Interviewer: What chemical problem does this site pose for a binder?

Designer: It is mostly a helical surface, and its character is mixed. Small and greasy side chains sit beside an exposed aromatic ring, while acids lie close by, along with some polar groups and an arginine. A binder has to cover the greasy part, which favors nonpolar side chains, without leaving charges unpaired or badly placed at the rim.

Interviewer: The target is a bacterial DUF1801 domain-containing protein, and the binder is a nanobody. Each chain is numbered sequentially from its first residue.

Target sequence: MGVREEISKIPKLKNIGLALIDYIESLYPGIIFELKTKRWVPSENFVTFTVQHARAQNIVISLRGNPKEFLEFEELPLREGMGYGAYTECTLERANQLPALAMHVRKAYELYSEGSTRDKKHPKITEI

Starting nanobody: EVQLVESGGGLVQAGGSLRLSCVASGISASSIIVAWYRQPPGNERDWVATISYKNTDSADSVKGRFTVSRDNAKNTLYLQMNSLEPEDTATYYCWDFMNTIWGQGTLVTVSS

Backbone model:
């Protein structure tokens, strides 16, 4: 079962949730999502999803970055997530939230890429 | 300096068809992810359809009647709307995910 299949269990969010996954894949082609406990964690860990299809019928989004890094949109309230300023959280419940969420995902990707570039290993490429 | 410009809206009778265009300027032609939204009078903006590299998808309320496509050489997204009904009356907007911008909208009015 993949992330798209789990998102599809929430009919009101299916189409916009699949669009969000397409968008994330456009930011990093080849990204892979793994289910860890209840969270979908991508191989580039700038955004995670908790799909709540049993009761709440929403998707809890965790974004790499402090809430202060993000613009605020009335339709998509942001809150502090785990990690003492490392993460921001919001909840996707309605289709009109998708443009705001897409902006936040892009920002989270930028923050992640900046830190990831500094801290990690790439497959070795001969230095020019 | 990225801009989206919608066009093709107008008055059409129920059962008719329209094709909307969303022309992007100031961006590279490849890899655009774009969505159509619509705002009926007095209501909030609703998702209509999305086109990405891999897929197109549309809201259940328009599936089978509306088709989204694009011409990358022209940086243009199209929304082909068939079997129009009065509830399709709205201002239609395109949204570019990569640059996070809206167009100004084009009005579609479907009369009985």
């Amino acid at each position: 079962m993949g992330v798209r299949e789990e998102i599809s269990k929430i009919p009101k969010l299916k189409n916009i949730g699949l669009a969000l996954i397409d968008y994330i894949e456009s930011l990093y082609p080849g990204i892979i999502f793994e289910l860890k406990t209840k969270r979908w964690v991508p191989s580039e860990n700038f955004v995670t999803f908790t799909v709540q299809h049993a009761r709440a019928q929403n998707i809890v989004i965790s974004l790499r970055g402090n809430p202060k890094e993000f613009l605020e949109f009335e339709e998509l309230p942001l809150r502090e997530g785990m990690g003492y300023g490392a993460y921001t959280e919001c909840t996707l419940e309605r289709a009109n939230q998708l443009p705001a969420l897409a902006m936040h995902v892009r920002k989270a990707y930028e923050l992640y890429s900046e830190g990831s570039t500094r801290d990690k290993k790439h497959p070795k490429i001969t230095e020019i | 300096e990225v801009q989206l410009v919608e066009s093709g809206g107008g008055l059409v009778q129920a059962g008719g068809s329209l094709r909307l265009s969303c022309v992007a300027s100031g961006i590279s032609a490849s890899s655009i992810i774009v969505a159509w939204y619509r705002q009926p009078p007095g209501n909030e903006r609703d998702w209509v359809a999305t086109i990405s590299y891999k897929n197109t998808d549309s809201a259940d309320s328009v599936k089978g009647r509306f088709t989204v496509s694009r011409d990358n050489a022209k940086n243009t997204l199209y929304l082909q709307m068939n079997s129009l009904e009065p509830e399709d009356t709205a201002t239609y907007y395109c949204w570019d995910f990569m640059n996070t911008i809206w167009g100004q909208g084009t009005l579609v009015t479907v009369s009985s």

Designer: One caution applies throughout. Nothing here is tested at the bench: the structures, and every effect on binding, are a model's predictions. Whether any of these designs really binds is unknown.

Interviewer: The first variant is I33S + Y53F. What do those two binder residues do in the starting design, our first baseline?

Designer: Ile33, in CDR1, rests against the target's Tyr23. Tyr53, in CDR2, only grazes the target's Ser26. The paired change is predicted to impair binding greatly, and the model finds no reliable placement for the variant. Serine is small and polar, so losing greasy contact with Tyr23 is a likely factor, but the pair can't be separated. The baseline stays.

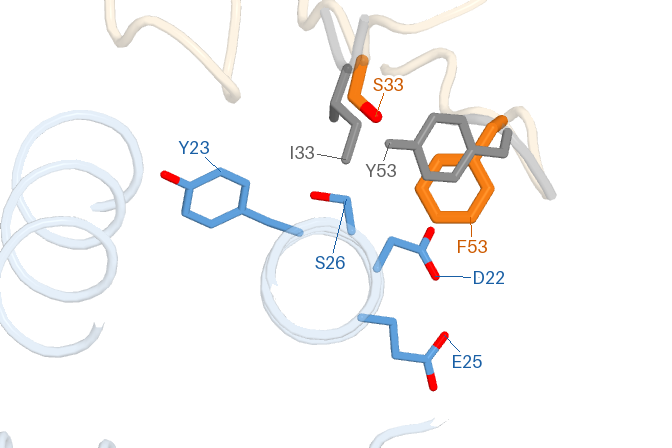
Close-up of I33S + Y53F, with the old side chains gray, the new ones orange and the target's Asp22, Tyr23, Glu25 and Ser26 blue. Here and below, any dashes link polar atoms that lie close in one sampled model; the text counts only contacts that most of the models share.

Interviewer: Next is I33M + A59Q. Position 33 stays nonpolar, and a small CDR2 residue becomes a longer, polar one.

Designer: Before the change, Ile33 touches the target's Tyr23 and Ala59 just brushes its Asn15. This variant is predicted to improve binding by a large margin, so it becomes the baseline. Met33 now lies against the target's Ala19, Asp22 and Tyr23, while Gln59 makes no steady contact. Binder Tyr53 also gains a hydrogen bond to the target's Glu25. Methionine's longer, flexible nonpolar chain plausibly covers more surface, though the two changes were made together.

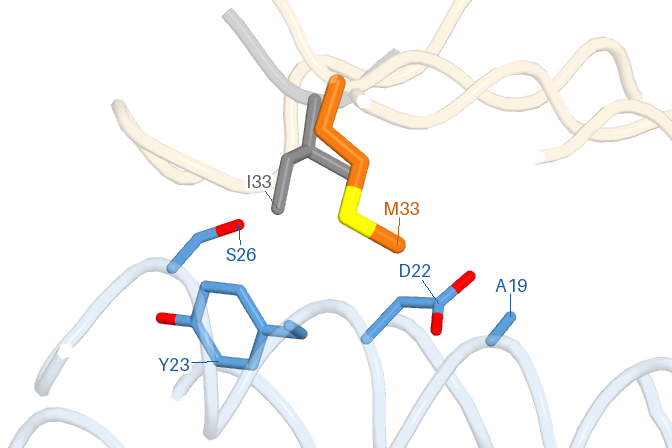
Close-up of I33M, with the target's Ala19, Asp22, Tyr23 and Ser26.

Interviewer: Now a single change in CDR3, F97W. What does the phenylalanine hold?

Designer: Phe97 sits on the target's Tyr23, Leu98 and Ala102. Replacing it with the larger tryptophan is predicted to impair binding greatly, so the baseline is kept. Oddly, Trp97 keeps all those contacts and adds the target's Ala19 and Leu20. Binder Trp95, meanwhile, trades the target's Met103 for Ala102. The extra bulk may disturb its neighbor, but the contacts alone don't account for so large a loss.

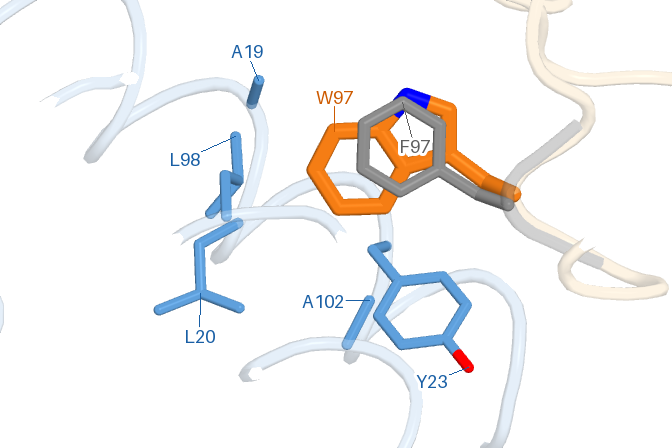
Close-up of F97W, with the target's Ala19, Leu20, Tyr23, Leu98 and Ala102.

Interviewer: Y53N + D57E stays within CDR2. One change removes an aromatic ring; the other keeps the acid but lengthens it.

Designer: In the baseline, Tyr53 lies against the target's Asp22 and Glu25 and hydrogen-bonds to Glu25, while Asp57 rests on its Asn15. Together the changes are predicted to impair binding, plainly rather than drastically, and they are not carried forward. Asn53 holds nothing steadily. Glu57 reaches the target's Leu18 and Ala19 but brings its negative charge near Asp22, and binder Ser52 loses its hydrogen bond to that same aspartate. Repulsion between the acids may contribute.

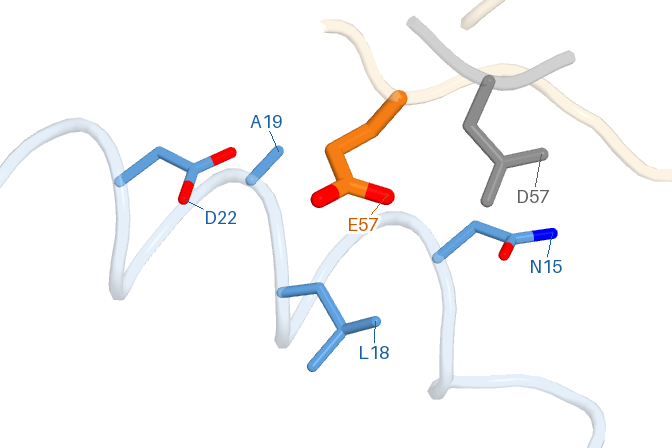
Close-up of D57E, with the target's Asn15, Leu18, Ala19 and Asp22.

Interviewer: F97L + T100S trims two CDR3 side chains. What is at stake?

Designer: Phe97 has its contacts with the target's Tyr23, Leu98 and Ala102, and Thr100 touches its Met103. The variant is predicted to impair binding severely, leaving the baseline in place. Leu97 keeps only Tyr23. Ser100 gains a hydrogen bond to the target's Arg106, yet binder Tyr53 loses its own to Glu25, and binder Met98 no longer touches Ser26. Leucine lacks the flat ring of phenylalanine, which may explain part of the loss; the share due to Ser100 is unknown.

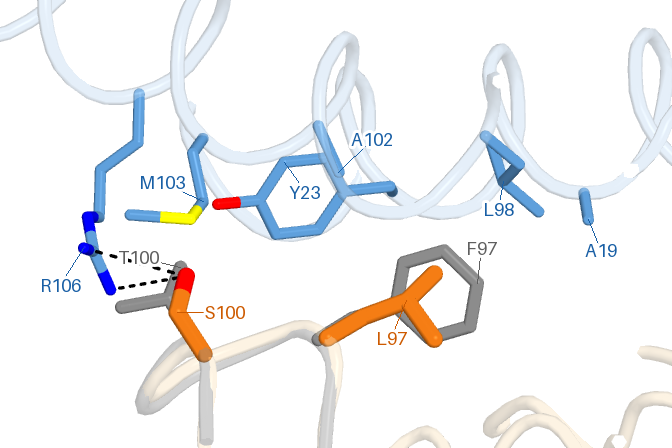
Close-up of F97L + T100S, with the target's Ala19, Tyr23, Leu98, Ala102, Met103 and Arg106.

Interviewer: D57L + F97W brings the tryptophan back, this time with a greasy residue in place of the CDR2 acid.

Designer: Asp57 starts on the target's Asn15, and Phe97 on Tyr23, Leu98 and Ala102. This time predicted binding is about unchanged, and the baseline stays. Leu57 settles on the target's Leu18 and Ala19, Trp97 makes the same contacts as when it was alone, and binder Asp60 gains a hydrogen bond to Asn15. Since F97W alone is predicted to be much worse on this baseline, D57L seems to compensate, perhaps through its nonpolar contacts. Its effect alone is untested.

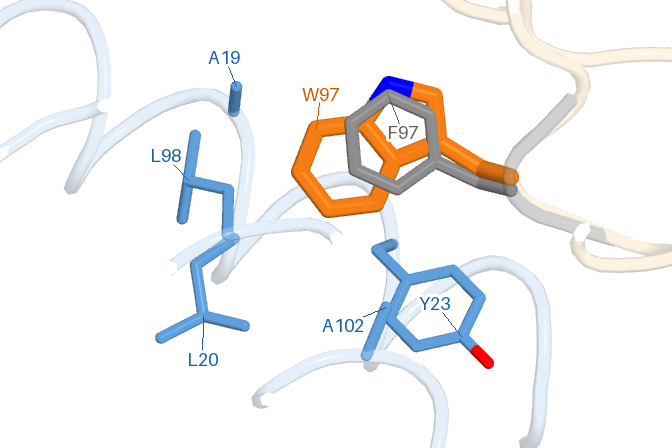
Close-up of F97W from the variant D57L + F97W, with the target's Ala19, Leu20, Tyr23, Leu98 and Ala102.

Interviewer: T100D puts a negative charge in CDR3, where the threonine touches the target's Met103.

Designer: It is predicted to improve binding greatly, and the variant becomes the new baseline. Asp100 still touches Met103, but the whole pose shifts. Binder Trp47 now meets the target's Asn96, and binder Tyr53 meets its Tyr23. There are costs too: Met33 gives up Ala19 and Asp22, Tyr37 loses a hydrogen bond to the backbone of Ala95, and binder Glu44 comes near the like-charged Glu74. The contacts don't clearly explain the gain. A general attraction to the nearby positive Arg106 is possible, but no direct contact between the two appears.

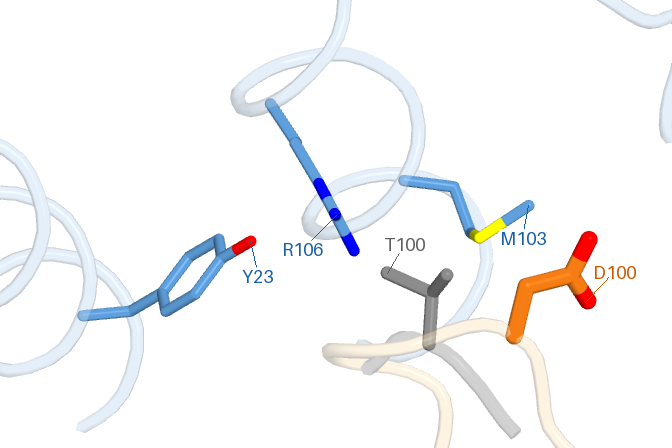
Close-up of T100D, with the target's Tyr23, Met103 and Arg106.

Interviewer: On this shifted baseline, M33S tests position 33 by itself. What does the methionine still touch?

Designer: Only the target's Tyr23. Even so, the change is predicted to impair binding greatly, and the model can't place the variant with any confidence. The baseline holds. A small polar serine probably can't replace methionine's nonpolar cover over the tyrosine ring.

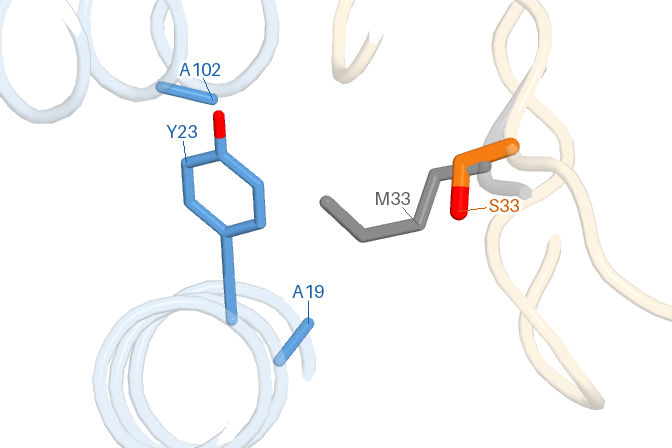
Close-up of M33S, with the target's Ala19, Tyr23 and Ala102.

Interviewer: Then A35V + Y53P, one change in CDR1 and one in CDR2.

Designer: Ala35 merely skims the target's Pro99, whereas Tyr53 rests on its Asp22 and Tyr23. The combination is predicted to be heavily damaging to binding, with no dependable pose, so it is dropped. Proline removes the aromatic side chain and stiffens the loop, a plausible cause, but the added bulk of Val35 can't be ruled out.

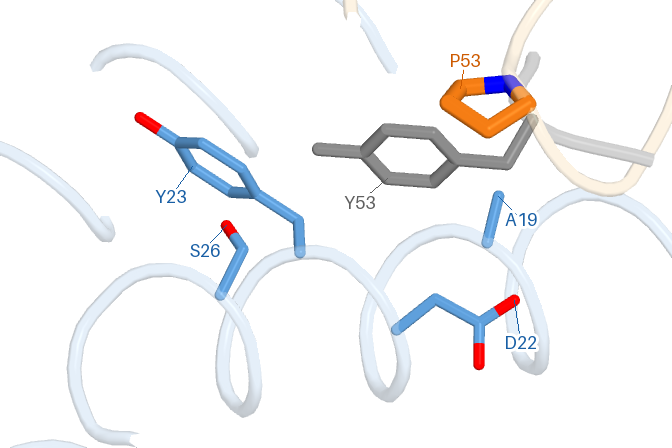
Close-up of Y53P, laid onto the earlier design's pose, with the target's Ala19, Asp22, Tyr23 and Ser26.

Interviewer: F97L + D100T returns position 100 to its original residue and shortens position 97 again.

Designer: Phe97 now lies on the target's Leu98, Pro99 and Ala102, and Asp100 on its Met103. The variant is predicted to impair binding greatly, so the baseline remains. The pose moves again: Leu97 touches the target's Ala19 and Tyr23, and Thr100 touches Tyr23 and hydrogen-bonds to Arg106. Binder Tyr37 regains its bond to Ala95's backbone, but binder Lys54 loses a salt bridge with Asp22. Losing that charge pairing may matter more than the bonds gained.

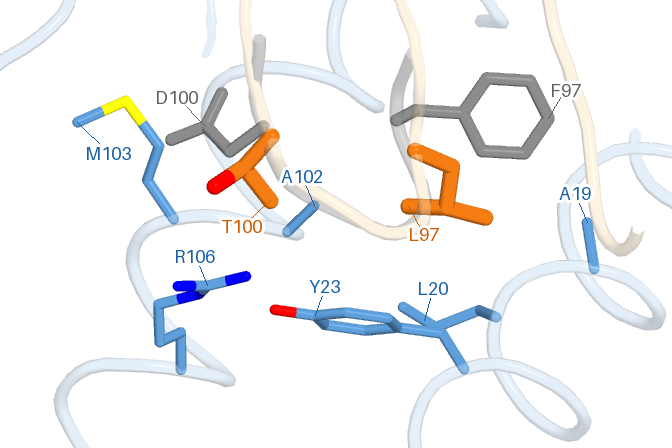
Close-up of F97L + D100T, the old binder laid onto the new pose, with the target's Ala19, Leu20, Tyr23, Ala102, Met103 and Arg106.

Interviewer: F97W comes up again, alone, on the current baseline.

Designer: The phenylalanine's partners are still the target's Leu98, Pro99 and Ala102. Once more the change is predicted to impair binding greatly, this time without a trustworthy pose, and the baseline stands. Tryptophan is also aromatic, so its larger size is the likelier problem.

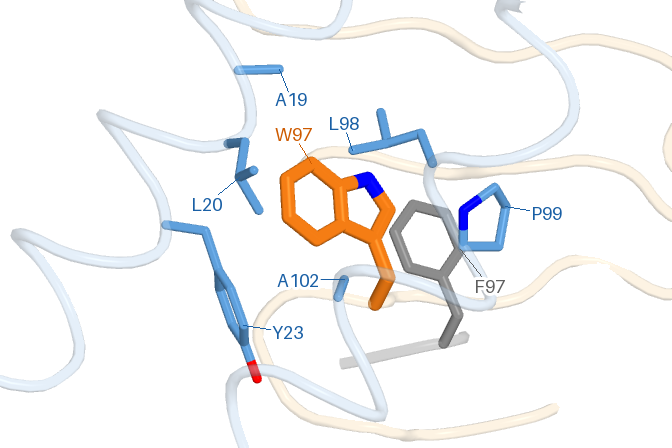
Close-up of F97W on the later baseline, with the target's Ala19, Leu20, Tyr23, Leu98, Pro99 and Ala102.

Interviewer: What about M33V, which keeps position 33 nonpolar but makes it shorter?

Designer: Met33 is the residue resting on the target's Tyr23. Valine there is predicted to impair binding by a wide margin, and the model offers no convincing placement. We keep the baseline. Being greasy is apparently not enough; valine is probably too short to cover the ring as methionine does.

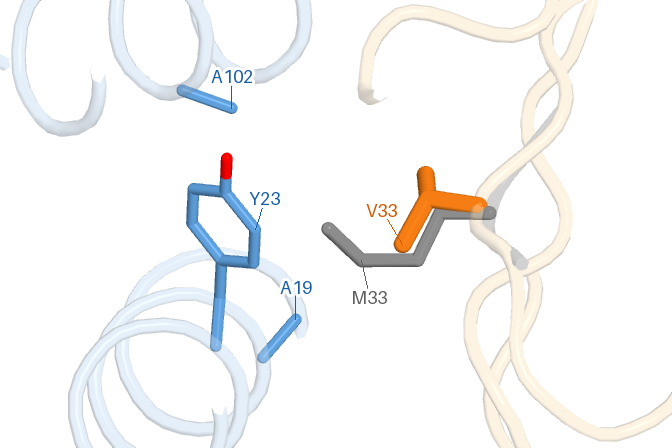
Close-up of M33V, laid onto the earlier design's pose, with the target's Ala19, Tyr23 and Ala102.

Interviewer: M33V + N55H adds a CDR2 change to that one.

Designer: Asn55 sits against the target's Asn15, and Met33 against Tyr23. The pair is predicted to impair binding greatly, again with no pose to rely on, and is not adopted. M33V alone is already predicted to be this harmful, so the variant says little about His55, except that it brings no evident rescue.

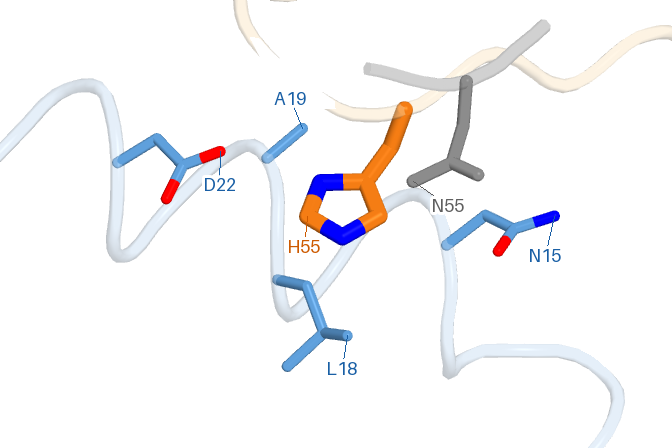
Close-up of N55H, with the target's Asn15, Leu18, Ala19 and Asp22.

Interviewer: N55I + W95D makes a polar residue greasy and turns a large aromatic into an acid.

Designer: Asn55 has that contact with the target's Asn15, while Trp95 covers its Phe73, Pro99 and Met103. Predicted binding is strongly impaired, and the interface can't be modelled with confidence. The baseline is retained. A charged aspartate suits that nonpolar patch poorly, which is a reasonable suspicion, though Ile55 may share the blame.

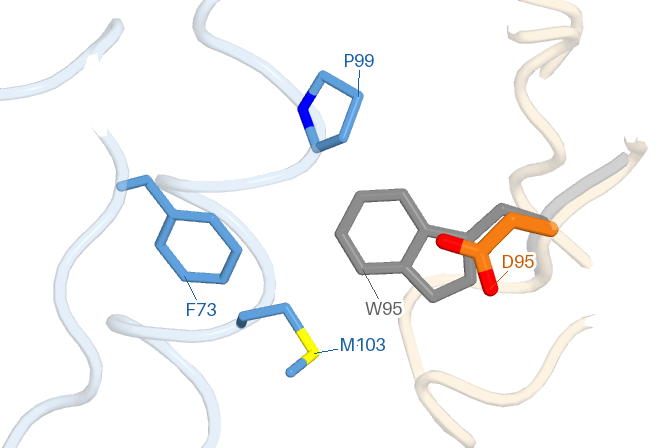
Close-up of W95D, laid onto the earlier design's pose, with the target's Phe73, Pro99 and Met103.

Interviewer: Y53R + D100S places a positive charge near the target's acids and removes the negative one in CDR3.

Designer: Tyr53 starts on the target's Asp22 and Tyr23, and Asp100 on its Met103. The variant is predicted to impair binding greatly, so it goes no further. In a shifted pose, Arg53 scarcely reaches Asp22, and Ser100 has only marginal contact with Met103 and Arg106. Met33 gains Ala19 and Phe97 gains Tyr23, but Lys54's salt bridge with Asp22 disappears, as does Trp95's contact with Phe73. The lost charge pairing and aromatic contact probably outweigh the gains.

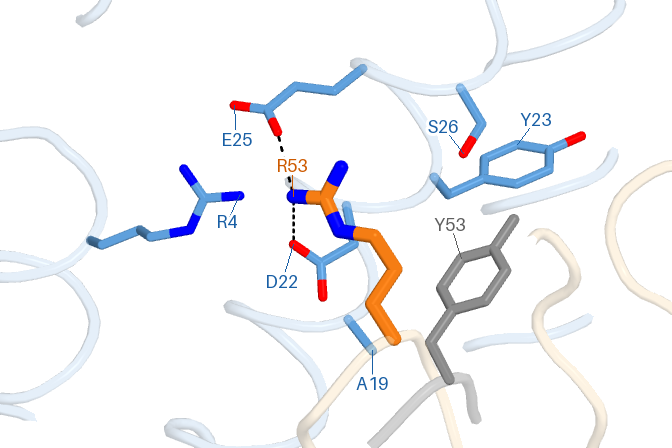
Close-up of Y53R, with the target's Arg4, Ala19, Asp22, Tyr23, Glu25 and Ser26.

Interviewer: And T56P, in CDR2?

Designer: Thr56 uses its backbone to hydrogen-bond to the target's Asn15. Proline is predicted to impair binding greatly, and the baseline is unchanged. Pro56 has only a faint contact with Asn15. Binder Asp57 loses its hydrogen bond to the same residue, Tyr53 leaves Tyr23, and Lys54 loses Asp22. Proline restricts the backbone, which likely upsets the loop around it.

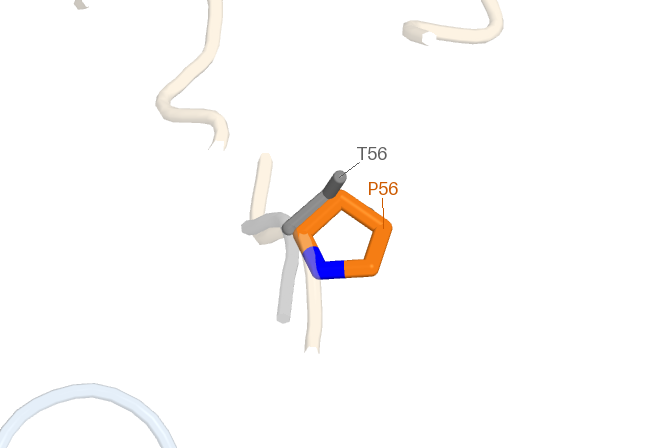
Close-up of T56P, where no target residue is close enough to be drawn.

Interviewer: Where does that leave the best design?

Designer: It is the baseline set by T100D, which carries I33M + A59Q + T100D relative to the start. Its binding is predicted to be far better than the starting design's.

Final nanobody: EVQLVESGGGLVQAGGSLRLSCVASGISASSIMVAWYRQPPGNERDWVATISYKNTDSQDSVKGRFTVSRDNAKNTLYLQMNSLEPEDTATYYCWDFMNDIWGQGTLVTVSS

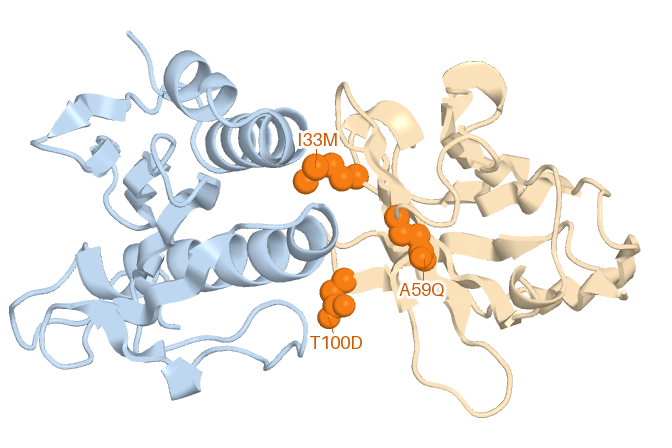
The whole final complex, with the target pale blue, the binder pale orange and the side chains that differ from the start as orange spheres.

Interviewer: So what does this target want from a binder?

Designer: The predictions favor a long, flexible nonpolar residue at binder position 33, over the target's Tyr23; methionine fits, while serine and valine each fail alone. At 97 they favor phenylalanine, against Leu98, Pro99 and Ala102. Tryptophan alone does badly on both baselines tried, though D57L seems to offset it on the earlier one. Leucine also does poorly, but only alongside changes at 100.

At position 100, aspartate is clearly favored over threonine, for reasons the contacts leave open; serine appears only in losing combinations. Trp95 covers the greasy patch of Phe73, Pro99 and Met103, where an acid looks unsuitable, though that test also changed Asn55.

In CDR2, Tyr53 seems worth keeping beside Asp22 and Tyr23, but every replacement there came with another change. Lys54 offers a positive charge to Asp22 and was never varied. Thr56 and Asp57 hold Asn15, and proline at 56 is best avoided. The value of Gln59 is unresolved, since it touches nothing steadily and was never tested apart from Met33.